Client: My target is fluoroacetyl-CoA thioesterase.

Its sequence: MEFDLIEGSSIVKESTVTENDTAIKMGSGDLEVYATPSMIAFMENTAKDLVSGRLPKGYTTVGIEINVKHIKSSPLGANIKCNSTLIKVDGKKLFFEVIAEDERGTIGKGSHIRFIVNAEEFMKKAENN

My starting minibinder: MKYLTKGEPREDGSVPVIEIRDKKAGIRTIYFELTQKVLDRLIEEAKEKNLPYKVVYAKSKEEALEKLRQ

Predicted starting complex, target first:
């Protein structure tokens, strides 16, 4: 099995805060600001995409830990930029740094761990148990 | 588990960077530190999804971002 997993490799994704991404819409808060779970989902998506094209066909990753702080609010319509860096590869366990920013600077930061799995086998276990 | 060394730079030390835009989703994605194999796979995936992409060669992230703005 050959991987193109390079420690230090990175990805940047940009997206705009939509109504569906707001705390009031998500149900995680009462205000029309970027929801913490939306930021976390975008951070995970960014880390997943960093490595998904670098794995053999049939393989993907699943998130097993996310540890981040959401330190600044962003309004509806803000441009969110997420940078994910592959810090360490330890067998099938992948360690990431994740950082999110808006136009005014950093809004969230932390670490994320994903595990390499065979997608078909993982889904069989999840559905049967 | 085996992985390749850091990128495959040109003789001048520059490495490929790819930007992929998904206008319908409103998402811009930029991949850094690519081998040619991974770059080719990302290009093929972008073509299959009919997503515009742009490849530049650069020595730093700052240089890559500047080239992508052109």

Where is the site?

Consultant: A binder strand pairs with the target strand spanning Ser10 to Glu14, while neighbouring parts meet the target's N-terminal loop and the region around Arg54. All structures and binding changes here are predicted, not measured.

Client: Binder Lys2 grazes target Glu2 and Phe3, and Tyr31 rests on target Ile11. Is Lys2Leu with Tyr31Phe harmful or helpful?

Consultant: Neither; it is predicted to be roughly neutral, so the start remains our template, the best design so far. Leu2 makes no lasting contact. Phe31 still meets Ile11, suggesting the hydroxyl is dispensable.

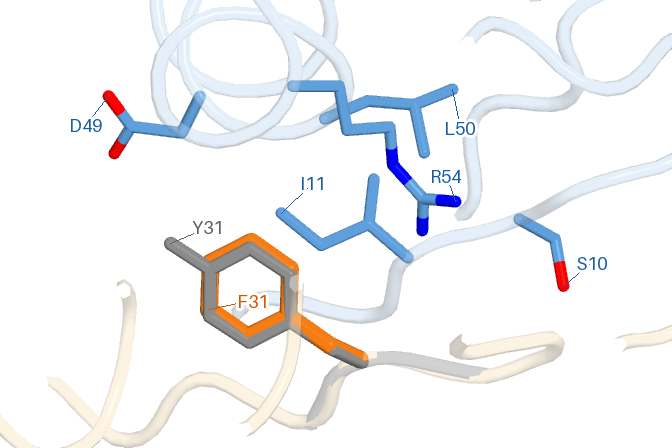
Tyr31Phe beside target Ile11, with the old side chain gray, the new orange and target residues blue. In every panel, a dashed line is a polar contact in that particular model; the discussion ignores those that don't recur across predictions.

Client: Arg28 makes backbone and salt-bridge contacts with target Glu14; Leu34 brushes target Arg54. Is Arg28Lys with Leu34Trp expected to bind less well than the template?

Consultant: Yes, far weaker binding is predicted. No reliable pose emerges. Lysine's shorter reach or tryptophan's bulk could be responsible.

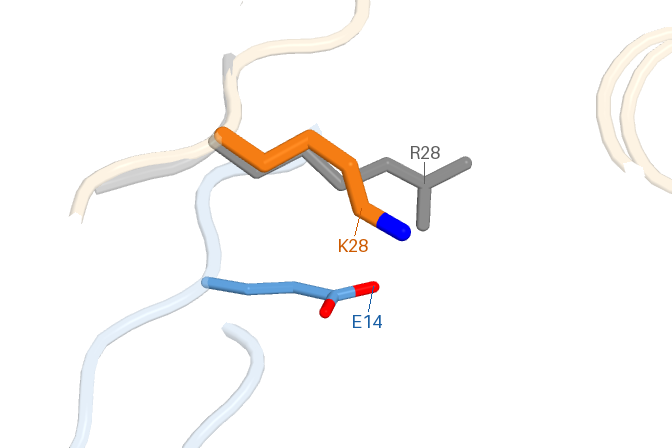
Arg28Lys beside target Glu14.

Client: Val15, Lys37 and Lys54 of the binder lack steady target contacts. Before I order Val15Thr, Lys37Arg and Lys54Arg together, do they hurt?

Consultant: No, they are predicted to help, and this variant becomes the template. Arg37 forms salt bridges with target Glu2 and Asp4, while the other two stay unengaged. Binder Tyr3 also gains a backbone hydrogen bond to target Leu5 and packing against Gly91 and Ile116. Arginine's broad charged tip plausibly suits this acidic loop, though no edit is isolated.

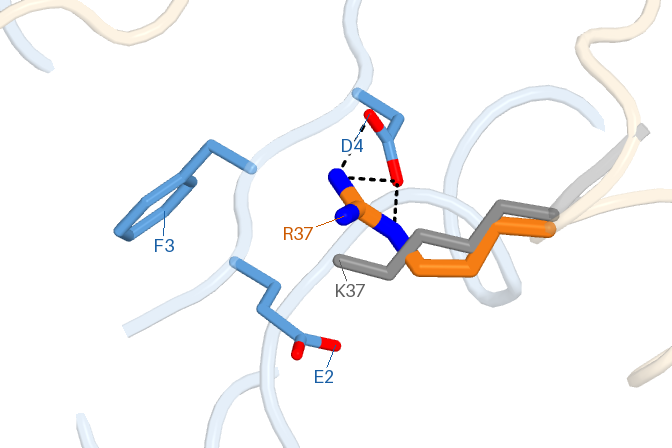
Lys37Arg beside target Glu2 and Asp4.

Client: Ile27 skims target Lys13 to Ser15. Glu33 and Lys61 hydrogen-bond to target Ser10, Lys61 also to Asn83. Do Ile27Met, Glu33Leu and Lys61Leu harm or help?

Consultant: Neither, by prediction; the template stays. Met27 meets target Lys13, Ser15 and Phe42, Leu33 meets Ile6, Gly8 and Ser9, and Leu61 meets Val12. These contacts may offset the lost hydrogen bonds and binder Phe32's lost packing.

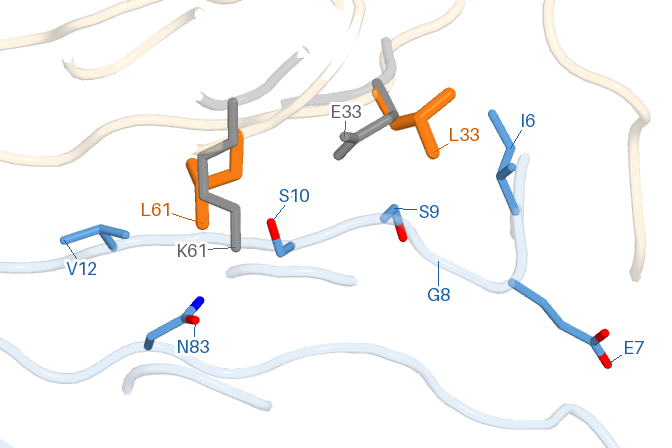
Glu33Leu and Lys61Leu near target Ile6, Ser10 and Val12.

Client: Lys6 grazes target Ile6, while Glu33 and Lys61 still bond to target Ser10. Is Lys6Val with Glu33Asp and Lys61Arg expected to bind less well?

Consultant: No, comparable binding is expected, leaving the template unchanged. Val6 has no stable contact, but Asp33 still bonds to target Ser10's backbone and Arg61 to Ser10 and Asn83, so similar chemistry apparently suffices.

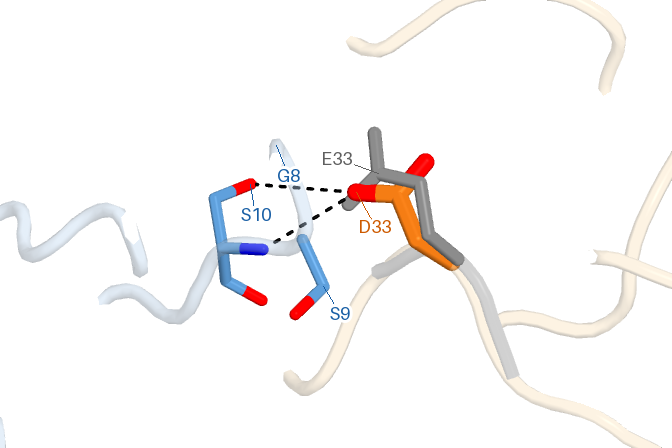
Glu33Asp beside target Ser9 and Ser10.

Client: Leu4 lies against target Leu5, Glu7 and Val89, and Glu33 against Ser9. Before I order Leu4Met with Glu33Ile, does it hurt?

Consultant: Yes, predicted binding suffers. Met4 trades target Glu7 for Ile6, Ile33 loses the Ser10 bonds, and binder Tyr3 loses its backbone bond. The neutral Leu33 variant also lacks those Ser10 bonds, so isoleucine's branching or a disturbed binder loop seems likelier to matter.

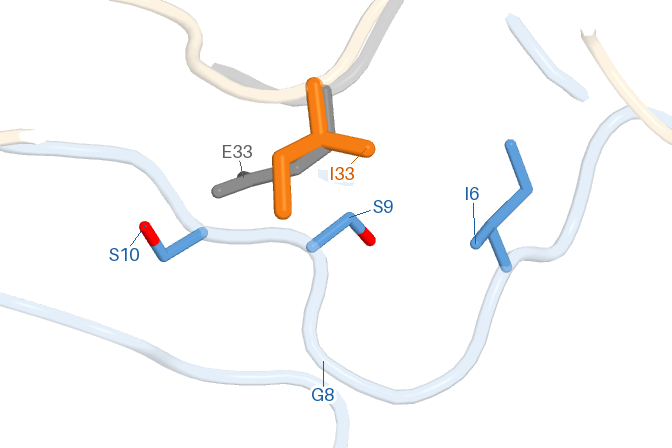
Glu33Ile near target Ile6, Ser9 and Ser10.

Client: Ile30 pairs with target Val12's backbone, and Lys61 bonds to target Ser10 and Asn83. Is Ile30Arg with Lys61Leu harmful or helpful?

Consultant: Very harmful in the prediction, which finds no dependable pose. Lys61Leu appears in a neutral variant, so suspicion falls on Arg30, whose charge may unsettle the pairing strand.

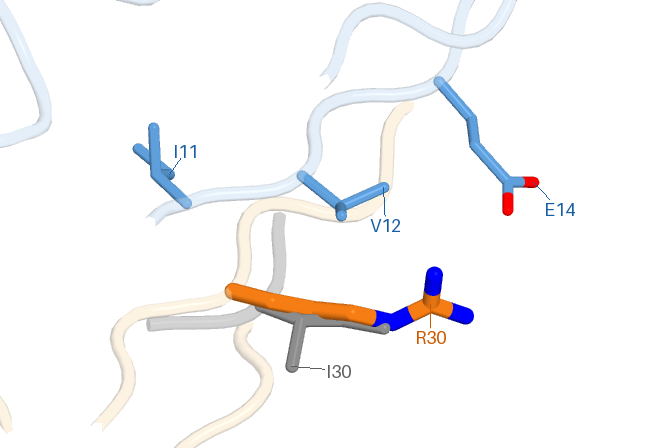
Ile30Arg, laid onto the earlier design's pose, near target Ile11, Val12 and Glu14.

Client: Arg28 holds target Glu14, and Tyr31 touches target Ile11. Would Arg28Tyr with Tyr31Phe be expected to bind less well?

Consultant: Yes, much weaker binding is predicted. Tyr28 keeps the backbone bond but loses the salt bridge and packing. Phe31 adds target Asp49, while binder Tyr3 and Leu4 lose contacts. Given Tyr31Phe's earlier neutral showing, losing arginine is the likely cause.

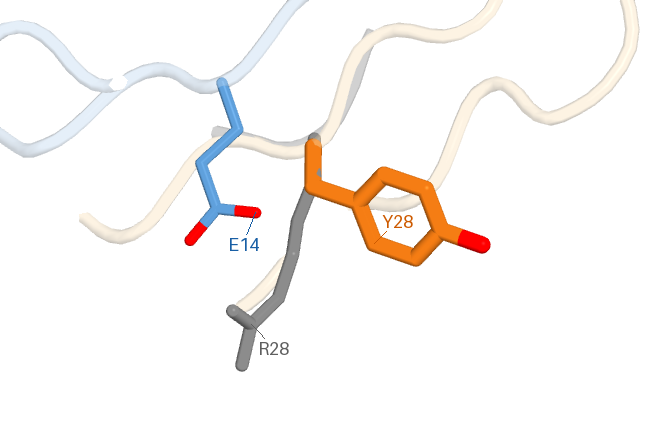
Arg28Tyr beside target Glu14.

Client: Thr5 touches target Asp4 and Ile6 and pairs with Leu5; Thr29 touches target Ile11 and Lys13. Before ordering, does Thr5Trp with Thr29Val hurt?

Consultant: Yes, modelled binding suffers greatly. Val29 keeps its partners, and Trp5 reaches target Phe3 instead of Ile6, but binder Tyr3 and Glu33 each lose a hydrogen bond. The large ring may displace the loop.

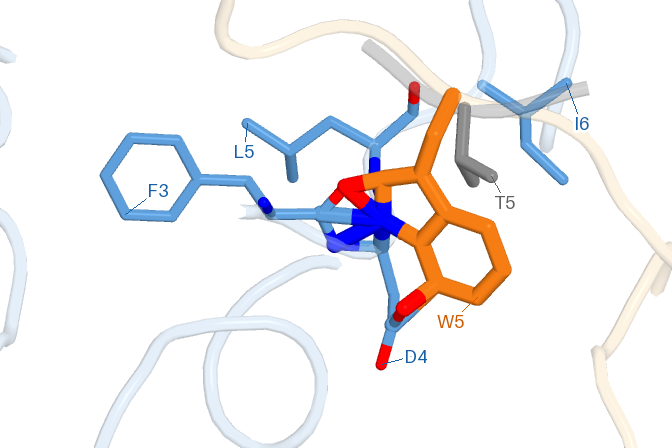
Thr5Trp beside target Phe3 through Ile6.

Client: Tyr3 sits against target Phe3, Gly91 and Ile116 and pairs with Leu5; Leu34 skims target Arg54. Is Tyr3Gln with Leu34Ile harmful or helpful?

Consultant: It is predicted to be strongly harmful. Ile34 remains marginal, Gln3 only brushes target Phe3, and binder Thr5 loses its backbone pairing. The aromatic ring probably anchors this loop.

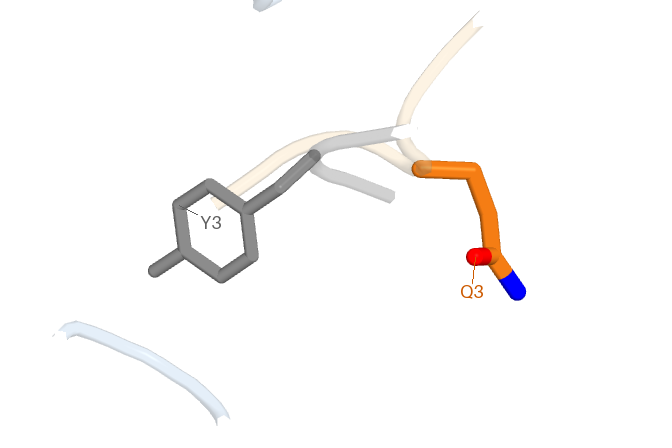
Tyr3Gln, with the old binder laid onto the new pose.

Client: Thr29 and Tyr31 share target Ile11, while Leu34 hardly reaches the target. Is the variant with Thr29Ala, Tyr31Trp and Leu34Lys expected to bind less well?

Consultant: Yes, it is predicted to bind far less well, with no credible pose. Shrinking one Ile11 partner while enlarging the other might spoil the fit, but the edits cannot be separated.

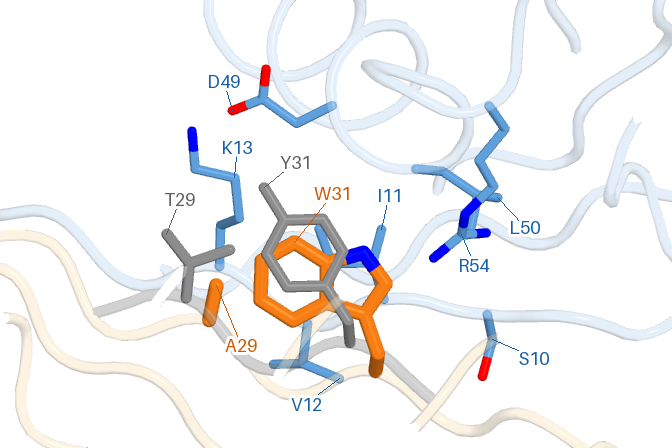
Tyr31Trp and Thr29Ala near target Ile11, Lys13 and Asp49.

Client: Arg37 bridges to target Glu2 and Asp4, and Leu34 grazes target Arg54. Before I order Leu34Tyr with Arg37Tyr, does it hurt?

Consultant: Yes, predicted binding falls sharply, and the pose becomes uncertain. Tyrosine cannot replace those salt bridges, and bulk at binder position 34 may contribute.

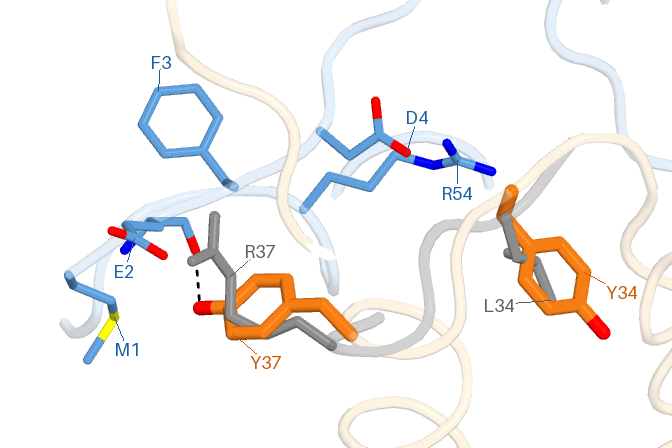
Arg37Tyr and Leu34Tyr near target Glu2, Asp4 and Arg54.

Client: Asp40 and Glu45, in the binder's first helix, make no steady target contact. Is Asp40Lys with Glu45Lys harmful or helpful?

Consultant: Helpful, by prediction, and this becomes the template. Lys40 stays unengaged and Lys45 merely brushes target Ser52, so their contacts explain little. Binder Arg41 gains a salt bridge to target Asp4 and loses its bond to Leu55. A more positive helix may suit the acidic target loop.

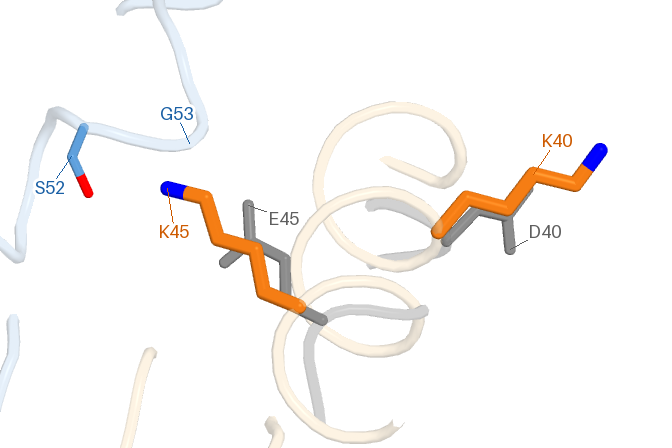
Glu45Lys and Asp40Lys with target Ser52 and Gly53.

Client: Glu33 bonds to target Ser10; Arg37 now touches target Glu2 and bridges to Asp4. Would Glu33Val with Arg37Asp be expected to bind less well?

Consultant: Yes, much weaker binding is predicted. Val33 touches target Ile6 and Ser9 without the Ser10 bonds, Asp37 disengages, and the binder's N-terminal loop loses contacts. Repulsion between acids is plausible, though valine may share the blame.

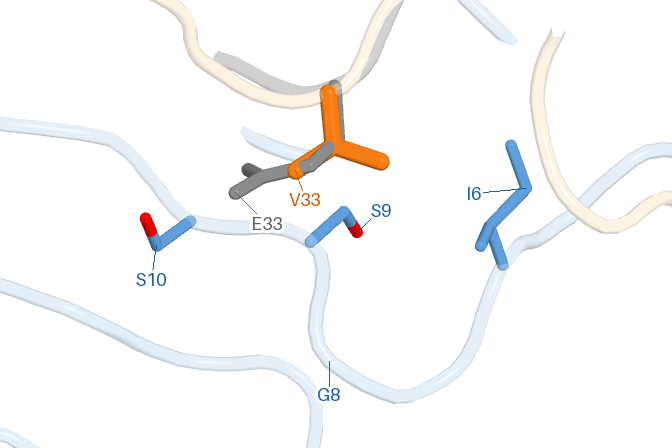
Glu33Val near target Ile6, Ser9 and Ser10.

Client: Lys6 skims target Ile6, and Arg28 pairs with target Glu14. Before Lys6Glu with Arg28Pro goes on the order sheet, does it hurt?

Consultant: Yes, computed binding suffers severely, with no trustworthy pose. Proline lacks both the charge and the backbone NH used in strand pairing, making it the likelier cause.

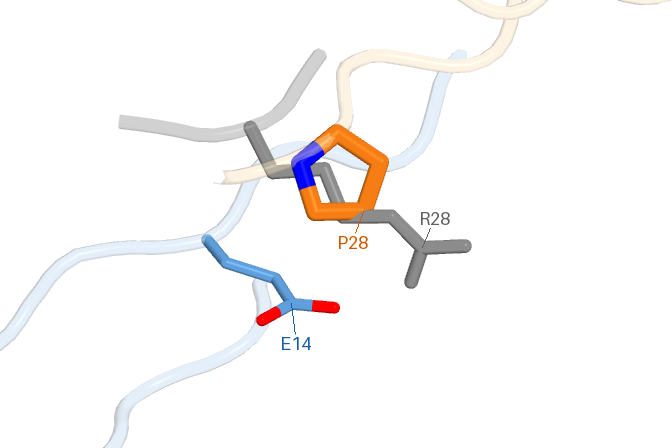
Arg28Pro beside target Glu14.

Client: Leu4 contacts target Leu5, Glu7 and Val89; Leu34 brushes target Arg54. Is Leu4Phe with Leu34His harmful or helpful?

Consultant: Very harmful, as modelled. Phe4 exchanges target Val89 for Ile6, His34 stays peripheral, and binder Tyr3, Thr5 and Phe32 lose some packing. Either ring could shift the binder's seating.

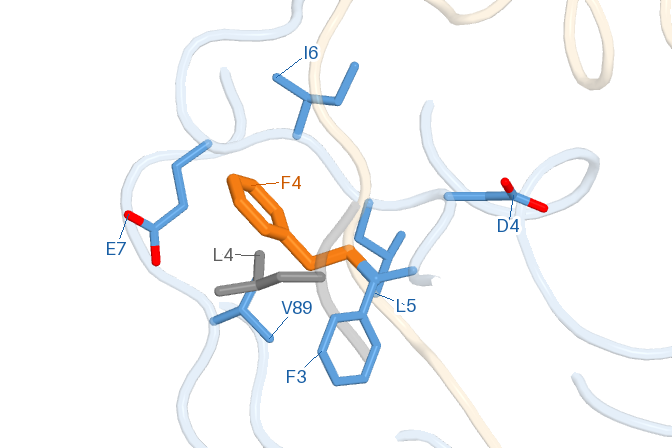
Leu4Phe near target Leu5, Ile6 and Val89.

Client: Phe32 covers target Ser10 to Val12, Val38 meets target Asp4 and Arg54, and Leu4 reaches target Val89. Are Leu4Phe, Phe32Ala and Val38Arg together expected to weaken binding?

Consultant: Yes, a large loss is expected, and no convincing pose remains. Removing the strand's ring or crowding the helix contact could each contribute, as could Phe4.

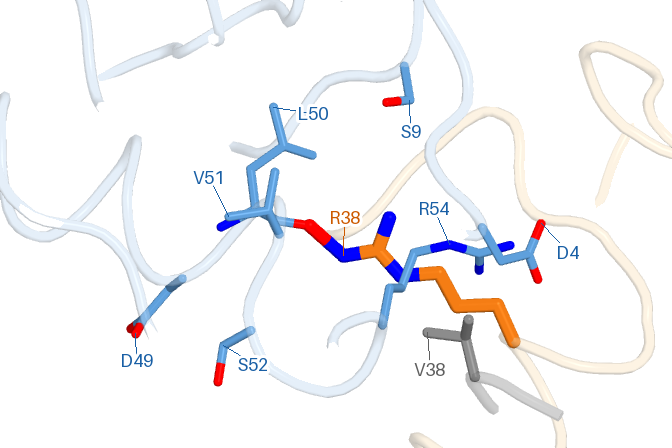
Val38Arg near target Asp4 and Arg54.

Client: Which design is best overall?

Consultant: The template carrying Val15Thr, Lys37Arg, Asp40Lys, Glu45Lys and Lys54Arg, predicted to bind far better than the start.

Its sequence: MKYLTKGEPREDGSTPVIEIRDKKAGIRTIYFELTQRVLKRLIEKAKEKNLPYRVVYAKSKEEALEKLRQ

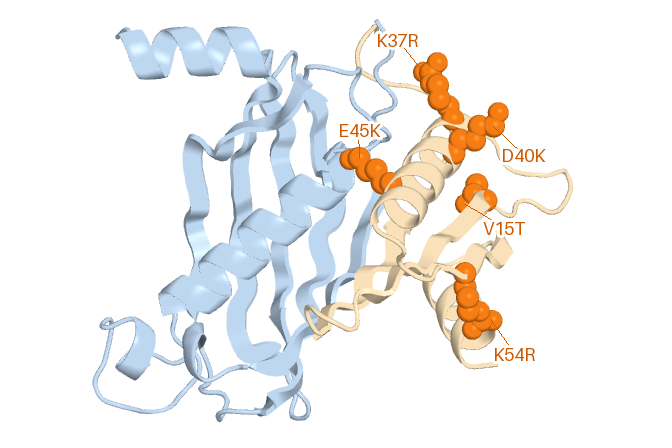
The final complex, with the target pale blue, the binder pale orange and changed side chains as orange spheres.

Client: What does this target want from a binder?

Consultant: The predictions favor an intact strand paired with target Ser10, Val12 and Glu14. That means arginine at binder position 28 for Glu14, hydrophobic Ile30, and Thr29 with aromatics at 31 and 32 around target Ile11. In the binder's loop, they favor aromatic Tyr3, aliphatic Leu4 and small Thr5 along target Leu5. They also favor a positive helix, with Arg37 and Arg41 facing target Asp4 and compact Val38 between them.

Binder positions 33 and 61 allow either hydrogen bonding or, together, leucine packing. The predictions discourage replacing Arg28, removing the charge at 37, beta-branched residues at 33 and large rings at 4 or 5. Leu34 is worth keeping despite its slight contact, since every variant changing it fares far worse. All edits come in combinations, so these individual preferences remain inferences.